Engineer: The target is cytochrome c from Gammaproteobacteria: MKNRFLVYLSLTVLLCAGSVSAEDEPNMIGTMGKMQLFLHKLSLSVEADNPKLADFYAHELEENIEAAKRIDEYHDIPVGQLTEAMLVPSFEAFESALESDDPEQIRSRMGELINACNACHQATDYGFIHIQPSESNPYMQSFEPKGD

The starting minibinder is: DEEKKLKEEVKKKKEELKELAKELEAKDSSLANQIIENLEKAKKSGNEKKTVRILNFLIKRVKKSLEKGEPDAHLKAILSAVIDFVEKQ

Modelled complex:
């Protein structure tokens, strides 16, 4: 491969590589922020026994789990591989519970999903970031089922 | 070539983790046996670069546990999940 053929081009690539490229690899902080947003709304949907809304936010959360799987490394942490190994199984179990339409299973799997978030944080020395259920609805949004 | 170097690096990192597991045995023989047993089950990796990355992470975690002298309650769960992932690649 002759991608060293121009020193100027190599320096340009190195400068871009020195900052995280947003084109194909998602931003780590932004991805975690979106996962937290949709996990929060998912949790509120589960607490309200609103399976249609829970299904919607489960799909939004899934999109961001897939984005996290595409992150190769963050500070030498293999985020994508850890996401796939540690988070995806609990998310798939939660999705199966949604398909069963069993409120107790859905709540149980929601708890396990939150635990998986924390397990990865603890495993990577980020245990000072602790995810927990929220008691409040800070959104201009009702999570109660509407007319069904 | 580069693939041969990566395969040799995987072998080297597996041996390093196995030796660290033997050091861990005095503190947590159950965890040490789990590491060694799962490394032997992880016969082949389809992606050596990803495998080296995960092995380096695991080596770092075991070394940190040995340095602190504290049991790492989460290390067992991490090892099981990650080694299963490596086996599926």
């Amino acid at each position: 491969m002759k991608n060293r053929f121009l020193v100027y081009l190599s320096l340009t690539v190195l400068l871009c590589a020195g900052s995280v490229s947003a084109e194909d690899e998602p931003n780590m902080i932004g991805t975690m922020g979106k996962m937290q947003l949709f996990l929060h709304k998912l949790s509120l949907s589960v607490e309200a026994d609103n399976p249609k809304l829970a299904d919607f936010y489960a799909h939004e959360l899934e999109e961001n789990i897939e984005a996290a799987k595409r992150i190769d490394e963050y500070h030498d942490i293999p985020v994508g591989q850890l996401t796939e190994a540690m988070l995806v199984p609990s998310f798939e179990a939660f999705e199966s519970a949604l398909e069963s339409d069993d409120p107790e299973q859905i709540r149980s799997r929601m708890g396990e999903l939150i635990n998986a978030c924390n397990a990865c944080h603890q495993a990577t020395d980020y245990g000072f970031i602790h995810i927990q259920p929220s008691e409040s609805n800070p959104y201009m949004q009702s999570f109660e089922p509407k007319g069904d | 070539d580069e693939e041969k170097k990566l395969k040799e690096e995987v072998k080297k990192k597996k041996e390093e983790l196995k030796e660290l597991a033997k050091e861990l045995e005095a503190k947590d023989s159950s965890l040490a046996n789990q590491i060694i047993e799962n490394l032997e089950k992880a016969k082949k990796s389809g992606n050596e670069k990803k495998t080296v990355r995960i092995l380096n992470f695991l080596i770092k975690r075991v070394k940190k546990s040995l340095e602190k002298g504290e049991p790492d309650a989460h290390l067992k769960a991490i090892l099981s999940a990650v080694i299963d992932f490596v086996e599926k690649q």

Analyst: Every structure and binding outcome here comes from computation, with nothing measured.

Engineer: In the binder's third helix, K50 touches target Q81 and makes a backbone hydrogen bond with it, while I54 rests against target P78 and Q81. Do K50F and I54L together improve predicted binding?

Analyst: No, they make it worse, so the starting design remains our reference, the best so far. The variant has no reliable placement on the target, and either substitution could be responsible.

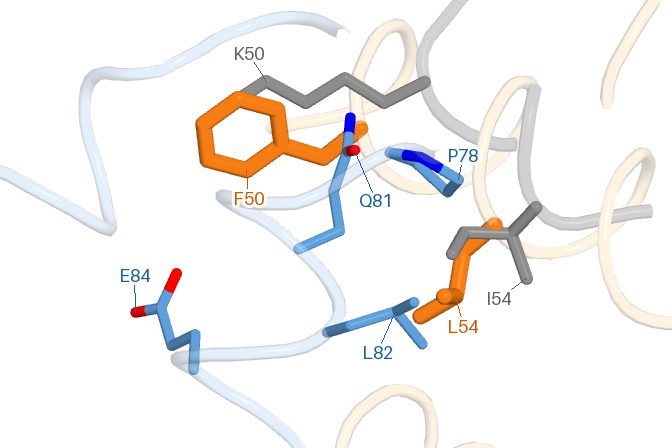
K50F and I54L near target P78 and Q81, with old side chains gray, new ones orange and target residues blue. In every panel, a dashed line is a polar contact in that particular model; only those that persist from model to model count as bonds in the text.

Engineer: Next come L39V, R53I and F85Y. Binder L39, in helix 2, has no lasting target contact. R53, in helix 3, touches target P78 and forms a salt bridge with E73. F85, in helix 4, lies against target Q81 and E84. Is predicted binding better, worse or the same?

Analyst: Worse, and the binding geometry is uncertain. Isoleucine cannot form that salt bridge, which may matter, but all three positions change together.

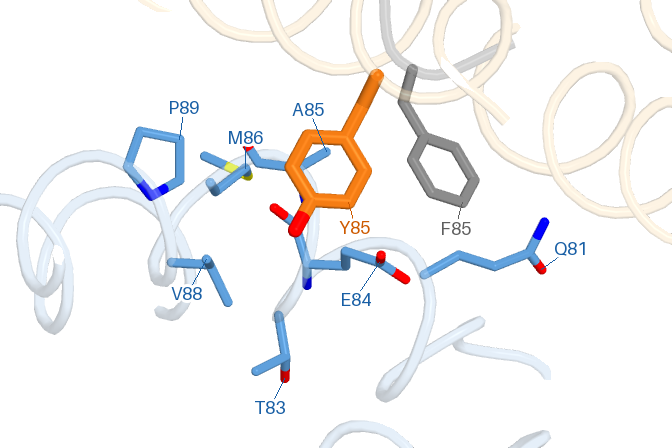
F85Y, overlaid on the reference's pose, near target Q81, E84 and A85.

Engineer: Binder H74, in helix 4, touches and hydrogen-bonds to target Q122. Is H74R an upgrade?

Analyst: No, a predicted downgrade, with no dependable bound arrangement. Arginine can donate hydrogen bonds too, so perhaps histidine's compact ring simply fits better.

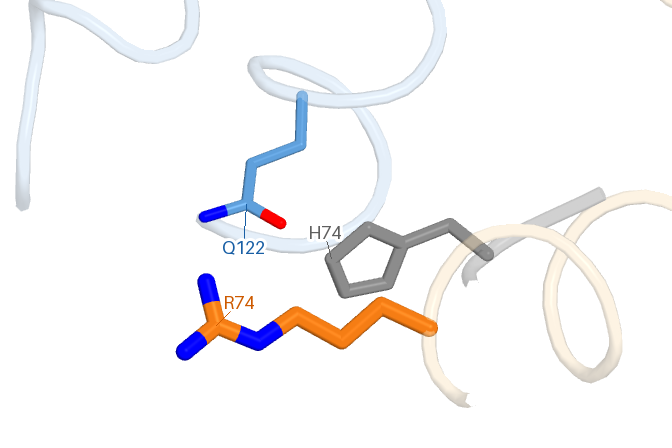
H74R beside target Q122.

Engineer: Binder F57, in helix 3, sits against target P78, L82 and T124. Does pairing F57L with H74M, at the Q122 contact, give a stronger binder or a weaker one?

Analyst: A weaker one in the prediction, without a clear docking position. Leucine offers less nonpolar surface and methionine hydrogen-bonds poorly, so either could contribute.

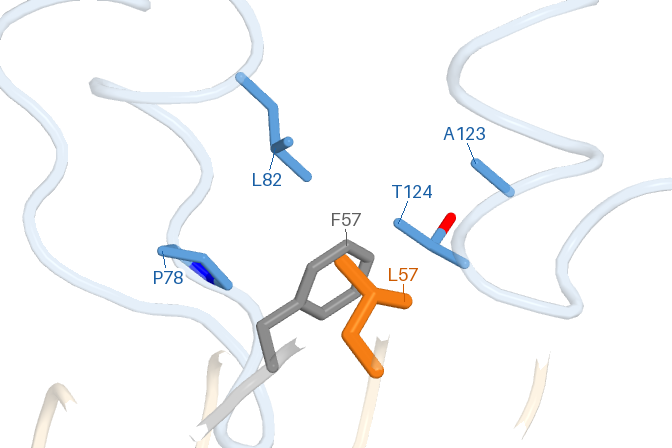
F57L near target P78, L82 and T124.

Engineer: Describe the change in predicted affinity from I54L alone, at the contact with target P78 and Q81.

Analyst: It falls, and the placement is again unreliable. Leucine is the same size but branches differently. The contacts don't explain why that matters.

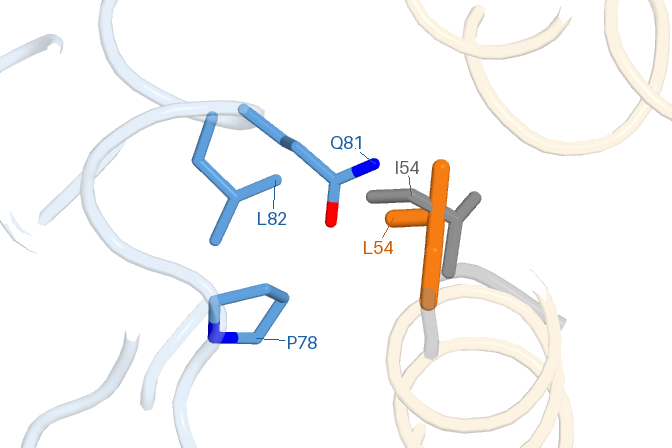
I54L near target P78, Q81 and L82.

Engineer: Now I54L joins A77R and I78M, both in helix 4. Binder A77 has no consistent contact, while I78 touches target M86 and A123. Does this improve predicted binding?

Analyst: Yes, and all three carry into the new reference. Binder L54 touches only Q81, R77 reaches A119, and M78 adds L82 to its partners. Flexible methionine plausibly suits that nonpolar patch. Elsewhere, binder K50 gains a salt bridge with D72, and F57 trades T124 for I77. Since I54L alone fares worse, the helix 4 pair probably helps, though their shares are unknown.

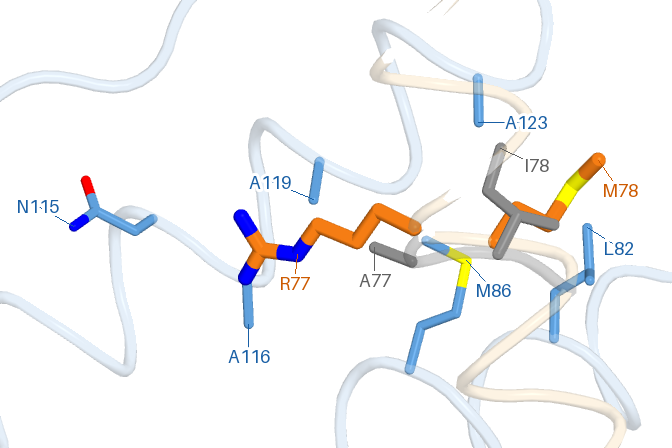
I78M and A77R near target L82, M86, A119 and A123.

Engineer: Binder R53 pairs with target E73, and F85 now touches target E84 and A85. With R53I and F85M, is predicted binding better, worse or the same?

Analyst: Far worse, with no trustworthy pose. A salt bridge and an aromatic ring disappear together, and either loss could matter.

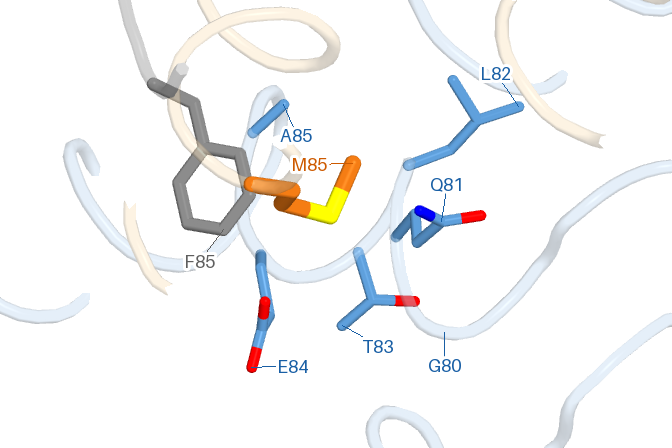
F85M, overlaid on the reference's pose, near target E84 and A85.

Engineer: Binder A81, in helix 4, touches target M86. Is A81P, combined with R53K at the E73 salt bridge, an upgrade?

Analyst: No, a large predicted downgrade, and the variant doesn't dock convincingly. Lysine keeps the charge with less reach, and proline constrains the backbone, but this pairing cannot separate their effects.

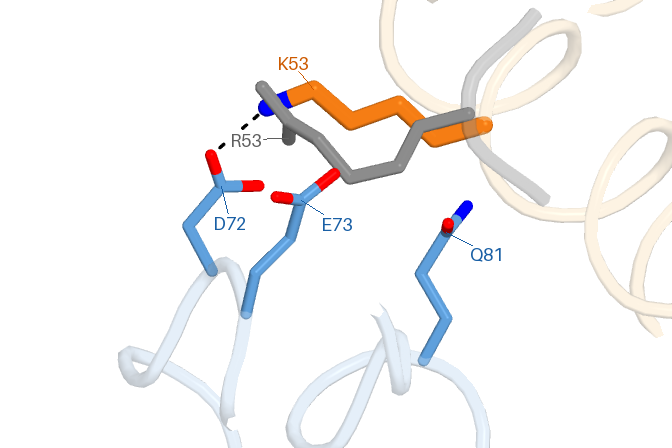
R53K near target D72 and E73.

Engineer: Binder F57 covers target I77, P78 and L82, and F85 meets E84 and A85. Do F57S and F85R make a stronger binder or a weaker one?

Analyst: A much weaker one, by prediction, with no settled position. Both rings give way to polar side chains, and little serine seems poorly suited to covering three nonpolar residues. Its individual effect remains unknown.

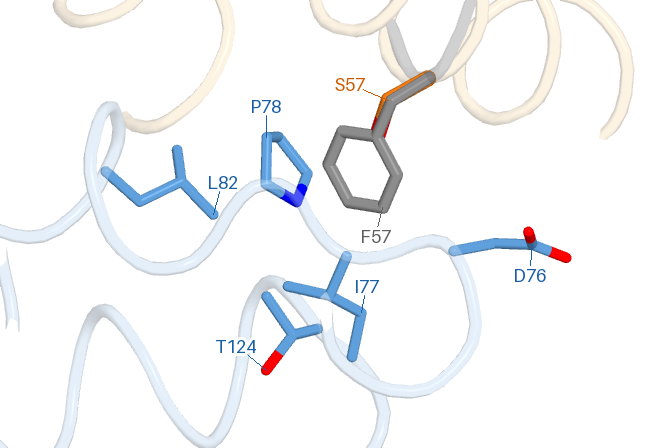
F57S near target I77, P78 and L82.

Engineer: Binder R61, in helix 3, hydrogen-bonds to target A123's backbone and pairs with D125. H74 contacts target Q122 and A123, and A81 touches M86. How does predicted affinity change with R61F, H74Q and A81V?

Analyst: It falls, and the bound arrangement is uncertain. Phenylalanine can make neither of arginine's polar interactions, which is one possible cause among three substitutions.

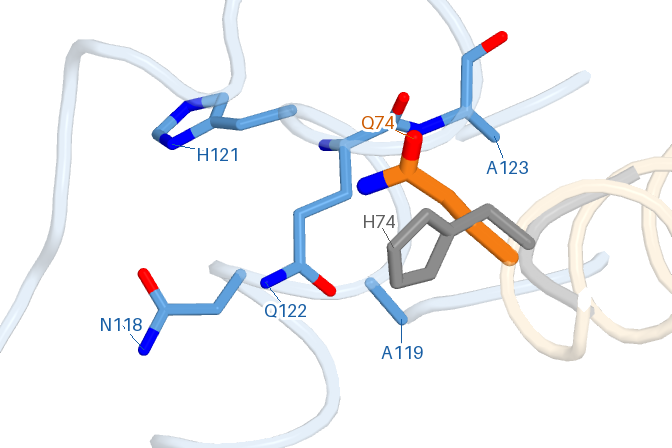
H74Q, overlaid on the reference's pose, near target Q122 and A123.

Engineer: Binder M78 nestles against target L82, M86 and A123. Does M78Q improve predicted binding?

Analyst: No, it makes it worse, despite new hydrogen bonds to Q122 and the backbones of A119 and A123. Glutamine loses L82, while binder R77 loses A119 and K50 loses its salt bridge. The patch seems to prefer nonpolar contact, perhaps because new hydrogen bonds barely repay the cost of taking a polar group out of water.

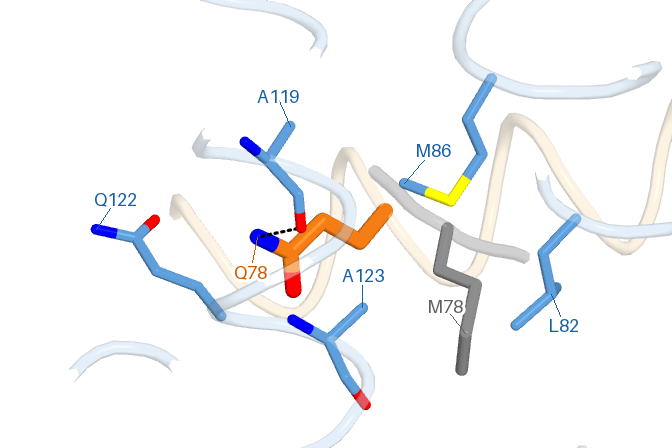
M78Q among target L82, M86, A119, Q122 and A123.

Engineer: With F85Y alone, where the binder's ring meets target E84 and A85, is predicted binding better, worse or the same?

Analyst: Better, so this becomes the reference. Y85 keeps both contacts and adds Q81, although binder K50 loses its salt bridge with D72. A ring with a hydroxyl plausibly suits this partly polar surface. The earlier setback involving F85Y may reflect its companion substitutions or the different background.

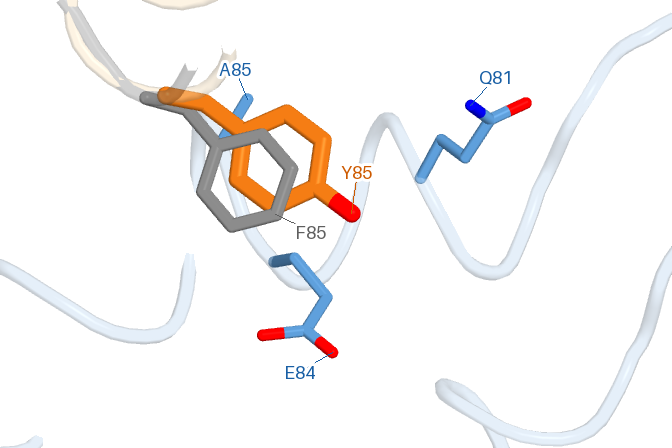
F85Y against target Q81, E84 and A85.

Engineer: Binder N38, in helix 2, has no steady partner on the target, and A81 now touches target A85 and M86. Is N38I with A81P an upgrade?

Analyst: Yes, a large predicted upgrade, and both are carried forward. I38 still makes no regular contact, and P81 touches only M86. Binder R77 gains a hydrogen bond to Q122 and Y85 gains one to Q81, while R61 loses its salt bridge with D125. A subtle repositioning of helix 4 might explain this, but neither substitution can take sole credit. A81P also appears in a much poorer variant, so context seems important.

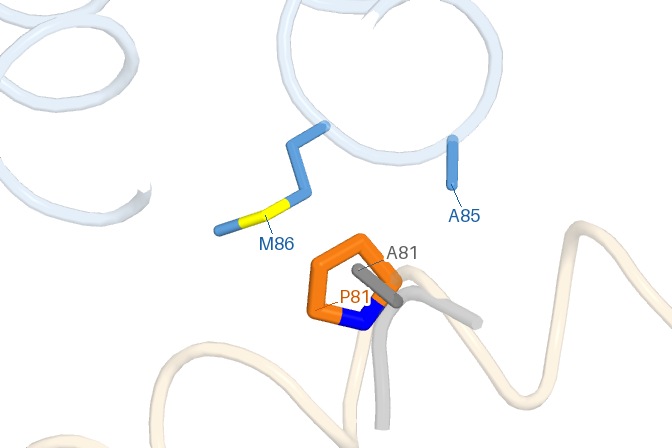
A81P beside target A85 and M86.

Engineer: Binder R53 now touches target D72 and E73, forming a salt bridge with D72. K60, also in helix 3, just grazes target D76. Do R53N and K60Y give a stronger binder or a weaker one?

Analyst: Neither. It is predicted to bind about equally, and the reference stays. N53 touches E73 without a salt bridge, while Y60 hydrogen-bonds to D125. The gain may offset the loss, or both may matter little.

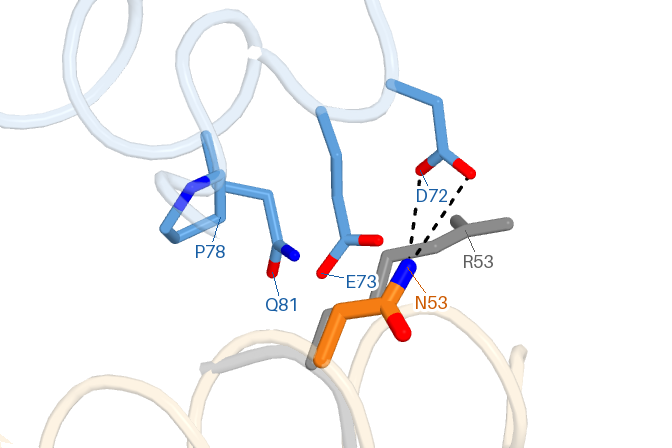
R53N near target D72 and E73.

Engineer: Binder R61 hydrogen-bonds to target A123's backbone, and P81 touches M86. Describe the change in predicted affinity from R61Y and P81F.

Analyst: It falls sharply, with no credible pose. Phenylalanine may crowd a spot that accommodates alanine or proline, and tyrosine may miss arginine's hydrogen bond.

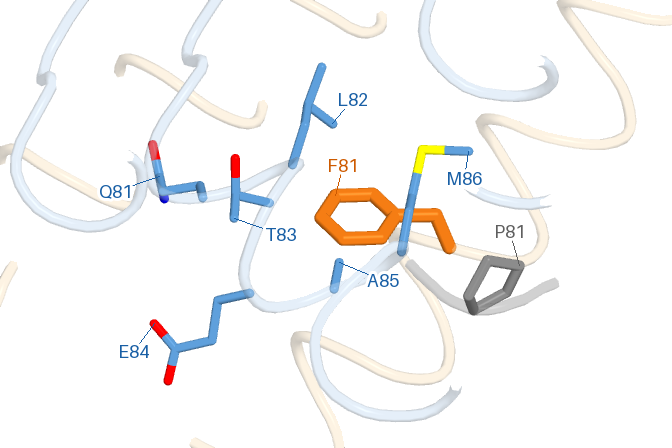
P81F, overlaid on the reference's pose, near target A85 and M86.

Engineer: Binder Y85 hydrogen-bonds to target Q81 and lies against Q81, E84 and A85. Does Y85E improve predicted binding?

Analyst: No, it makes it far worse. Glutamate still touches E84 and A85 but loses Q81, and its negative charge sits close to E84's. Repulsion and the missing ring are likely causes. Binder P81 also loses M86, and R61's restored salt bridge with D125 doesn't compensate.

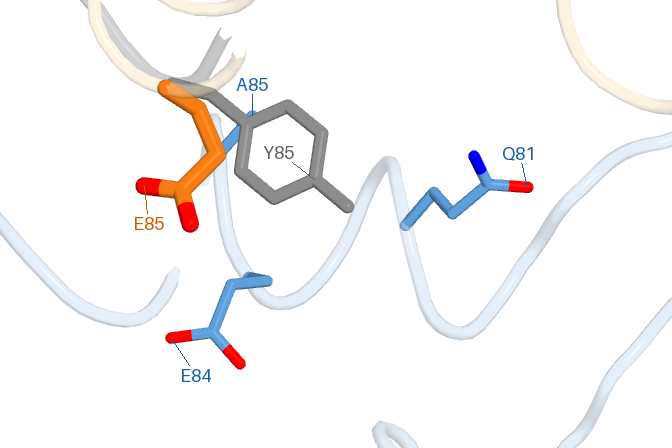
Y85E near target Q81, E84 and A85.

Engineer: Which design is best overall?

Analyst: The one carrying N38I, I54L, A77R, I78M, A81P and F85Y. It is predicted to bind far better than the start, with a confidently modelled interface: DEEKKLKEEVKKKKEELKELAKELEAKDSSLANQIIEILEKAKKSGNEKKTVRLLNFLIKRVKKSLEKGEPDAHLKRMLSPVIDYVEKQ

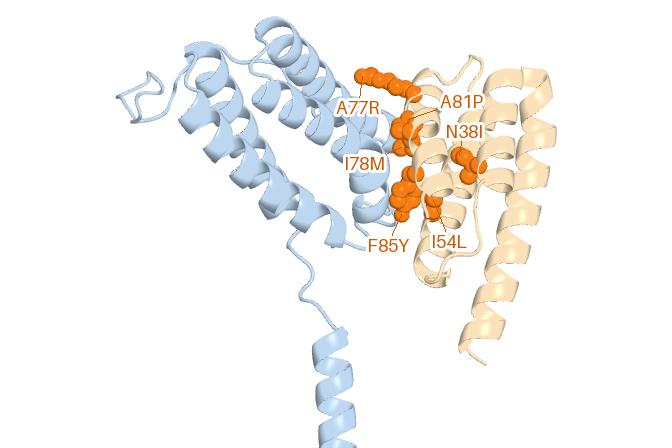
The final complex, with the target pale blue, the binder pale orange and side chains that differ from the start as orange spheres.

Engineer: What does this target want from a binder?

Analyst: The predictions favor nonpolar contact from helices 3 and 4. Binder F57 covers target I77, P78, L82 and T124, M78 meets L82, M86 and A123, and compact P81 touches M86. At binder position 85, they favor tyrosine, which lies against target E84 and A85 and hydrogen-bonds to Q81.

Polar contacts surround this center. Binder H74 and R77 meet target Q122, R77 and R61 hydrogen-bond to the backbones of N115 and A123 respectively, and K50 contacts Q81. Binder R53 and K64 pair with target D72 and D125, although R53 can be replaced in at least one combination.

The single substitutions argue against glutamine at binder position 78, glutamate at 85 and arginine at 74. Combined ones suggest, less firmly, avoiding the loss of the ring at 57, bulk at 81 and aromatics at 61.